# Designing a nanobody against a bacterial DUF961 protein

The target was a bacterial DUF961 domain-containing protein, possibly just one domain of it. All structures and binding outcomes here were computed rather than measured.

Target sequence: MNQQIILLYAGQYRIVDERTGEINEGVTCNYYFNTNLTAEDHENGTKGTRPAKGVMDYETMSKIKKAPALYNAEFELKIGADMKPVLRVKDLEFVDEVQIVPLGVLQAAAAAETGDSKEAKDSKVSKEVKK

Starting nanobody: QVQLVESGGGLVQPGGSLRLSCAASGFTISEVHLYWVRQAPGKGPEWLSHMNPYNGDTKYTDSVKGRFTISRDNAKNTLYLQMNSLKPDDTAVYYCVALDISRGIKFYWGQGTQVTVSS

A model of the two together, with the target as the first chain:
């Protein structure tokens, strides 16, 4: 399964069991599918969307140049004996850098391009000052 | 509210054919990733086929490639698996699986349909 993602975090780990010498290694990551980044209220009062959690092979870290960034991801479906499906990140290809910027910064840039002065917005915009 | 219902399973002789159907409700199948998965007696589950909702690309595991064909009818909101040249090793419970990535990772499973291939 190929899908574009916004990779937020990747951390490589290697843990050796002192008793058995067994190696547990890989990369953990957090990401959004590109369609999941919206400022939404949910009907149950929840705000926003949690990033997905993923795992990859230890060697895949070499393909992660930057985070946060846009990647083309190849996913592999794994199904355990308990019939629980898991998406494993099989491969990544860097596409572009990304930034999360305050909406007011984007609005100010848009106003400068069109010549618009600042305008009154709803009360949501004023809450950005308390960050 | 989301439901997947498989049908079309049964008993068939080796070399025979079956067509499985998976009727979906509560979501639109053209907007999700679609899989066929089977579990044979005493074995772990095995994915067989995948359909990408965005470009319609299909993939198959090696054991079914050339014998099985995944397809969908968007007007009927139904996924299909055409199974040809059936072998005793194809005996399993067959599941359709939907993966919705619009709001995180969400899997939906059908109840399964039994396929038995025996001489």
């Amino acid at each position: 399964m190929n899908q574009q993602i916004i990779l937020l975090y990747a951390g490589q780990y290697r843990i050796v069991d002192e008793r058995t010498g067994e190696i547990n290694e890989g990369v953990t990551c957090n990401y959004y599918f590109n369609t999941n980044l919206t400022a939404e209220d949910h009907e149950n009062g929840t705000k926003g969307t949690r990033p997905a959690k993923g795992v990859m092979d230890y060697e895949t870290m070499s393909k992660i140049k930057k985070a946060p960034a846009l990647y083309n991801a190849e996913f592999e479906l794994k199904i355990g004996a308990d019939m629980k499906p898991v998406l494993r990140v099989k491969d990544l290809e860097f596409v572009d850098e990304v930034q999360i910027v305050p909406l007011g910064v984007l609005q100010a840039a848009a106003a400068a391009e069109t010549g618009d002065s600042k305008e009154a917005k709803d009360s949501k915009v004023s809450k950005e000052v308390k960050k | 509210q989301v439901q997947l219902v498989e049908s079309g399973g049964g008993l068939v002789q080796p070399g025979g054919s079956l067509r499985l159907s998976c009727a979906a409700s509560g979501f639109t199948i053209s907007e999700v990733h679609l899989y066929w998965v089977r579990q044979a007696p005493g074995k772990g589950p095995e994915w067989l086929s995948h359909m990408n909702p965005y470009n319609g690309d299909t993939k198959y595991t090696d054991s079914v490639k050339g014998r099985f064909t995944i397809s969908r009818d968007n007007a009927k909101n139904t996924l299909y698996l055409q199974m040809n040249s059936l072998k005793p090793d194809d005996t399993a419970v067959y599941y359709c699986v939907a993966l919705d990535i619009s709001r995180g990772i969400k899997f939906y499973w059908g109840q399964g349909t039994q396929v038995t291939v025996s001489s």

Residues are numbered sequentially along each chain, not by an antibody scheme. In the starting model, the nanobody's framework residues V37, P45, Y95 and W109 covered a greasy target patch formed by I79, G80, M83 and P85. From CDR1, Y35 leaned on target L77, while H33 joined CDR2's H50 against target M1. CDR3 set L99, I101, I105 and F107 on a surface including target F33, L77 and L87, and extended R103 to target E40 and H42. This design was the first template, meaning the best so far, from which each variant was made.

1. Grafting S102T and F107K onto the template greatly loosened its predicted grip. Binder S102 had only grazed target T35 and N36, but F107 had rested on target L77, P85 and L87. The variant could not be placed reliably. Putting a charge against those nonpolar residues was the likelier problem, though the substitutions were not tested separately.

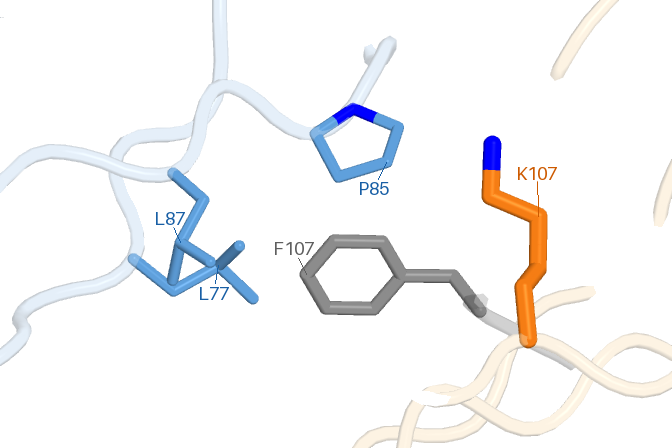
Binder F107K beside target L77, P85 and L87, with the old side chain gray, the new one orange and the target's residues blue. The close-ups each come from a single predicted structure, whose polar contacts are dashed; a bond that most other predictions lack is treated as absent in the text.

2. With Y35I and F107V, predicted binding suffered badly. Both binder rings had lain against target L77, and no convincing arrangement emerged without them. Isoleucine and valine are hydrophobic too, but shorter and branched near the backbone, which suggests that this patch needed reach and shape as well as greasiness.

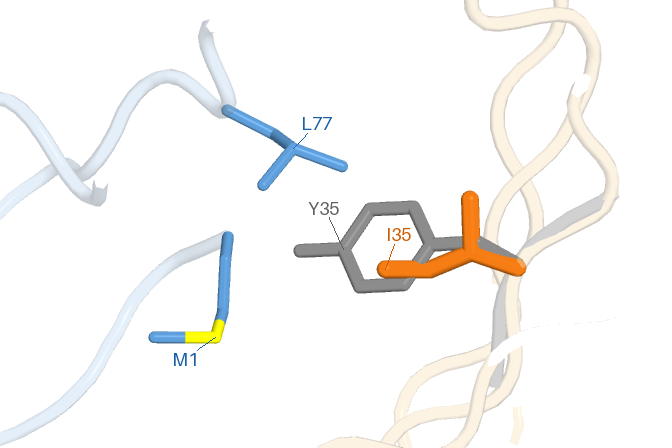
Binder Y35I near target M1 and L77, with the variant overlaid on the template's pose.

3. Versus the template, the Y54G and S102K variant was predicted to bind about equally well, and was not kept. Binder Y54, in CDR2, had skimmed target Q3, much as S102 had skimmed T35 and N36. Neither replacement made a lasting contact, so these peripheral side chains apparently contributed little.

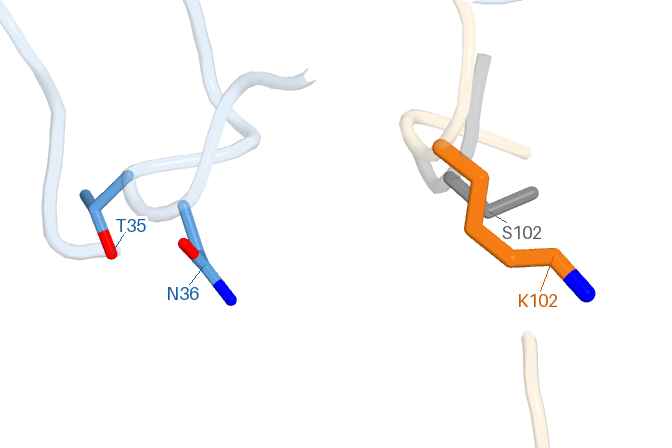
Binder S102K beside target T35 and N36.

4. Adding R103E and G104V to CDR3 weakened the modelled grip. Binder R103 had formed a salt bridge with target E40 and a hydrogen bond to H42, while G104 lay lightly against target F33, N36 and T49. The new binding geometry was uncertain. Glutamate may have repelled E40, or valine may have strained a turn suited to glycine.

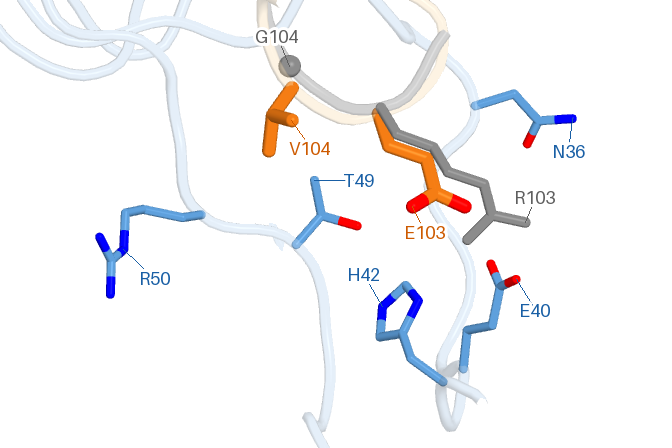
Binder R103E and G104V near target N36, E40, H42 and T49.

5. For Y35L and I101S, computed binding fell sharply. Binder Y35 had touched target L77, and I101 had nestled against target Q3 and F33 with a backbone hydrogen bond to N36. No dependable pose was found. Serine offers little nonpolar surface to a phenylalanine, though losing the tyrosine ring could also have been responsible.

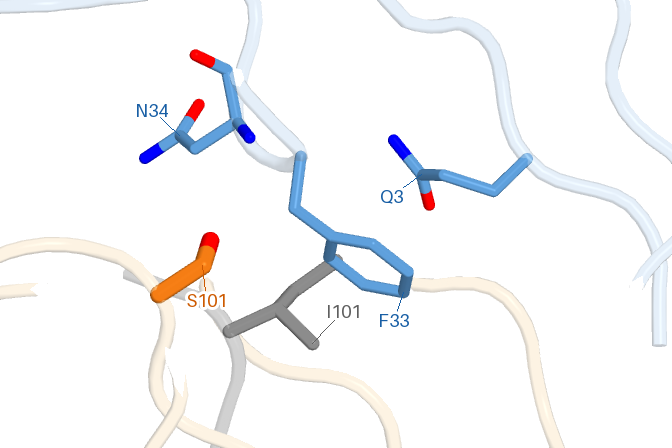
Binder I101S beside target Q3, F33 and N34.

6. Compared with the template, R103G with G104A was expected to bind about as well, and the template stayed. Both new residues merely brushed target T49. Arginine's links to target E40 and H42 disappeared, as did binder I105's contact with target L87. The salt bridge therefore looked dispensable, perhaps because exposed charges are nearly as content in water.

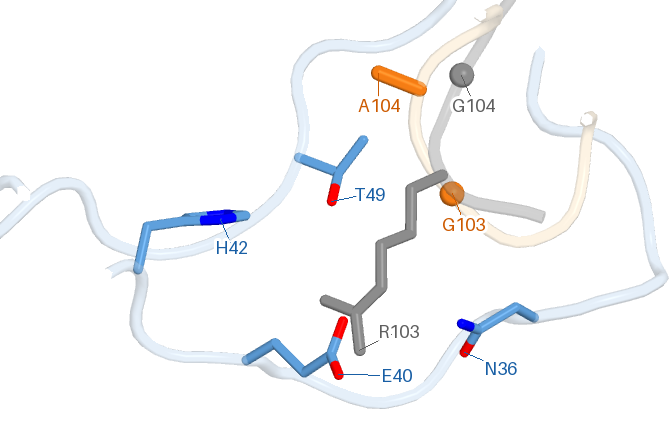
Binder R103G and G104A near target N36, E40, H42 and T49.

7. Introducing R103K and F107L left the predicted grip far looser. Although both substitutions are conservative, the model no longer settled on a trustworthy complex. Since variant 6 had tolerated losing the arginine, suspicion fell on leucine, which may not cover target L77, P85 and L87 as a flat ring does.

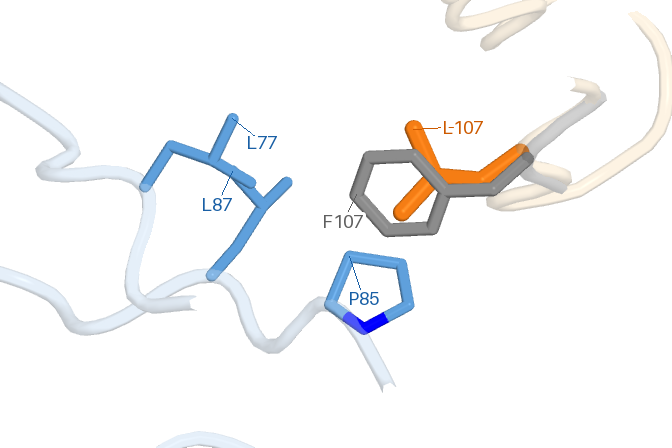
Binder F107L against target L77, P85 and L87, with the variant overlaid on the template's pose.

8. In the case of Y54K and L99W, predicted binding suffered heavily. Binder L99 had fitted against target M1 and L87, whereas Y54 scarcely reached target Q3. The variant's placement was unresolved. Position 54 had already accepted glycine, so crowding by the bulky tryptophan was the more plausible cause.

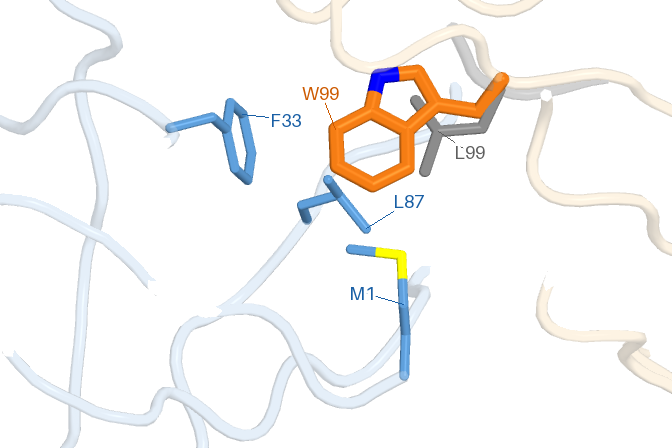
Binder L99W among target M1, F33 and L87, with the variant superimposed on the template's pose.

9. Versus the template, the CDR1 pair E31T and H33V was predicted to bind better. Binder position 31 made no persistent contact before or after, and valine took over histidine's contact with target M1. In CDR2, binder N52 and N55 gained hydrogen bonds to the backbone of target N2, and N52 also bonded to Q3, while binder L99 left M1. The smaller valine may have let CDR2 approach, but neither substitution was isolated. Both entered the template.

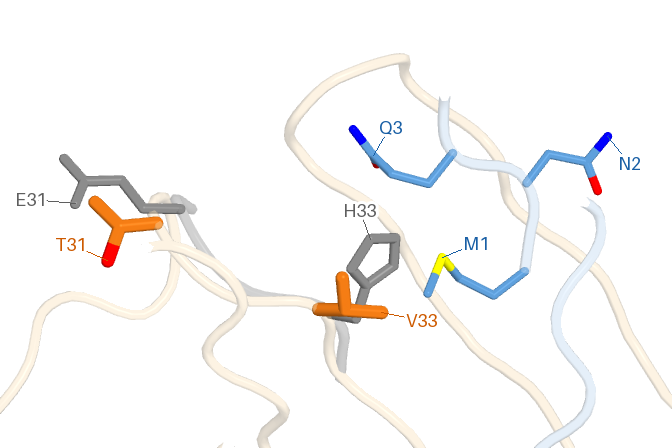
Binder H33V and E31T with target M1, N2 and Q3.

10. Grafting Y35D and D57E onto the new template loosened its computed grip. In CDR2, glutamate kept D57's hydrogen bond to the backbone of target N2 and engaged its side chain too. Binder L99 regained target M1, and S102 made a backbone hydrogen bond to target N36. Aspartate 35 still touched target L77, and the cost of a charge against leucine may have outweighed these gains.

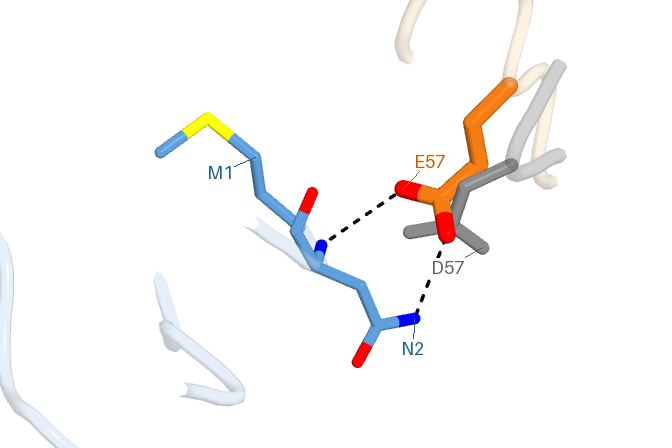
Binder D57E beside target M1 and N2.

11. With N52E and P53A in CDR2, predicted binding improved. Binder E52 kept the hydrogen bond to target N2's backbone, gave up Q3 and lay along M1, while position 53 still had no stable contact. Binder S102 gained a backbone hydrogen bond to target N36, but N55 and D57 lost their bonds to N2, and binder K59 approached the similarly charged target K90. These mixed changes did not clearly explain the gain. Both substitutions were carried forward.

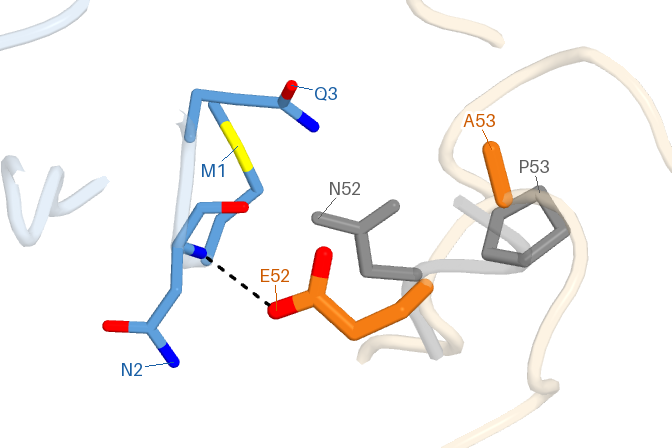
Binder N52E and P53A near target M1, N2 and Q3.

12. Against this template, I105Y with F107L was predicted to bind far worse. Binder I105 had tucked against target F33, A52 and L87, next to the patch under F107. No credible pose resulted. Tyrosine may have been too large, but F107L had featured in a steep drop before and might alone have sufficed.

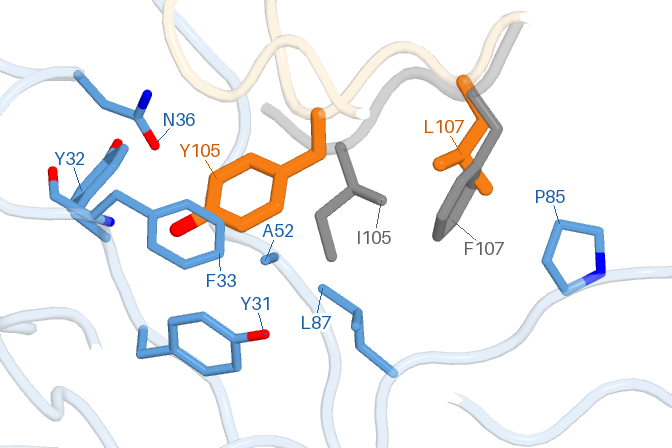
Binder I105Y and F107L near target F33, A52, P85 and L87, with the variant overlaid on the template's pose.

13. Applying R103K and F107L to the updated template greatly weakened its modelled grip. Binder R103 had by now been hydrogen bonding to the backbone of target E40 and D41. Lysine instead formed a salt bridge with E40 and stayed against H42. Leucine kept target L77 and P85 but traded L87 for V86. Binder Q39 gained target M83 and V97 gained L77 and P85, while binder P45 lost G80 and W109 lost I79 and M83. Removing the ring may have shifted the framework into a poorer fit.

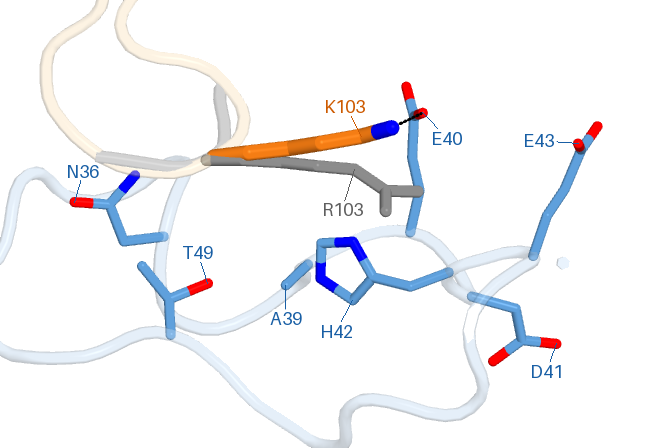
Binder R103K beside target E40, D41 and H42.

14. For V33P and R103P, computed binding deteriorated greatly. Binder P33 still touched target M1, but P103 exchanged the E40 to H42 stretch for target T49. Binder I101 and S102 lost their backbone hydrogen bonds to target N36. A new bond from binder E52 to target N2 and relief of the lysine pairing did not compensate. Proline's rigidity could have distorted either loop, with the lost bonds pointing toward CDR3.

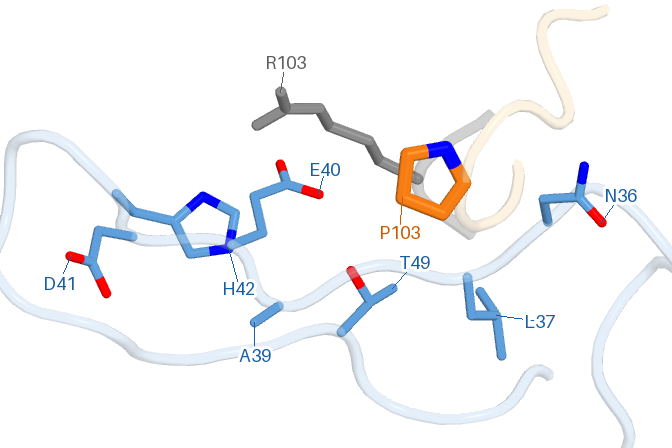
Binder R103P near target N36, E40, H42 and T49.

15. Versus the template, S102R with F107N was expected to bind much worse. Binder S102 had made a backbone hydrogen bond to target N36, and the variant had no reliable pose to compare. Lysine had been tolerated at 102 earlier, so the likelier cause was a small, polar asparagine facing target L77, P85 and L87.

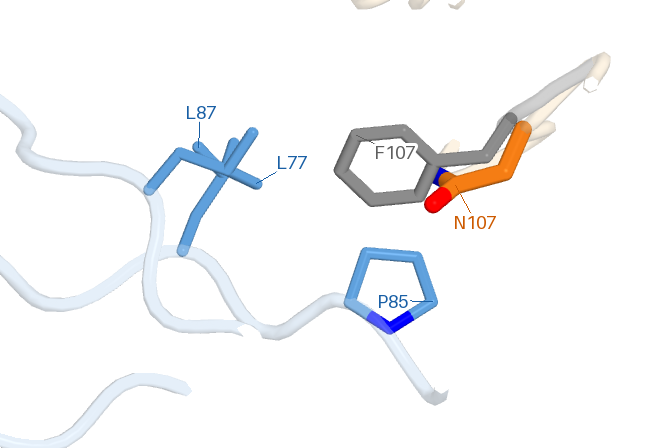
Binder F107N against target L77, P85 and L87, with the variant superimposed on the template's pose.

16. Grafting I101L and I105K onto the template loosened its predicted grip. Leucine preserved I101's contacts and added a backbone hydrogen bond to target T35, while binder W47 picked up target L77. Lysine still lay along target F33 and L87 but lost A52. Its charge probably suited that nonpolar site poorly, though leucine's share was unknown.

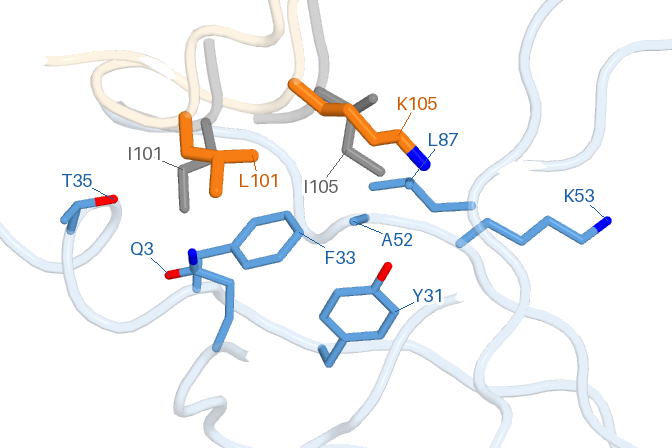
Binder I105K and I101L among target Q3, F33, T35, A52 and L87.

The best design was variant 11, carrying E31T, H33V, N52E and P53A. It was predicted to bind far better than the start, with moderate confidence in the modelled interface.

Final nanobody: QVQLVESGGGLVQPGGSLRLSCAASGFTISTVVLYWVRQAPGKGPEWLSHMEAYNGDTKYTDSVKGRFTISRDNAKNTLYLQMNSLKPDDTAVYYCVALDISRGIKFYWGQGTQVTVSS

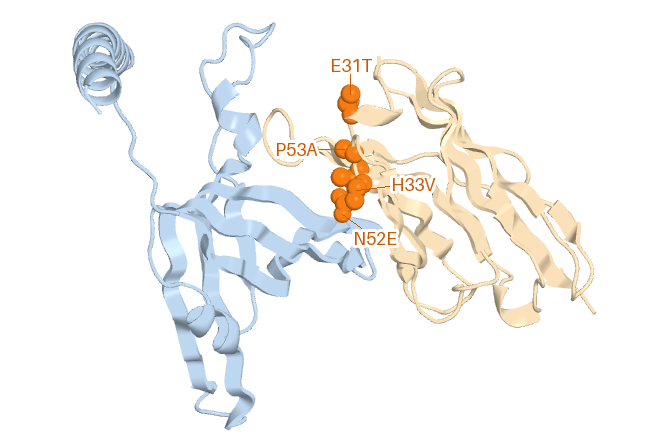
The whole final complex, with the target pale blue, the binder pale orange and side chains that differ from the start as orange spheres.

The predictions favored a binder that covers the target's hydrophobic strands with closely fitting side chains. That meant keeping phenylalanine at binder 107 over target L77, P85 and L87, tyrosine at 35, medium-sized aliphatic residues at 99, 101 and 105, and the nonpolar framework around target I79 and M83. Every variant that replaced F107 fared far worse, although each carried another substitution.

The predicted gains came near the target's N-terminus, with binder valine 33 against M1 and glutamate 52 reaching M1 and N2, accompanied by threonine 31 and alanine 53. Binder positions 54, 102, 103 and 104 tolerated some change. The patterns to avoid appeared to be charged or small polar residues on the greasy surface, smaller stand-ins for the rings at 35 and 107, extra bulk at 99, acid facing target E40, and prolines that disturb CDR3's backbone bonds to target N36.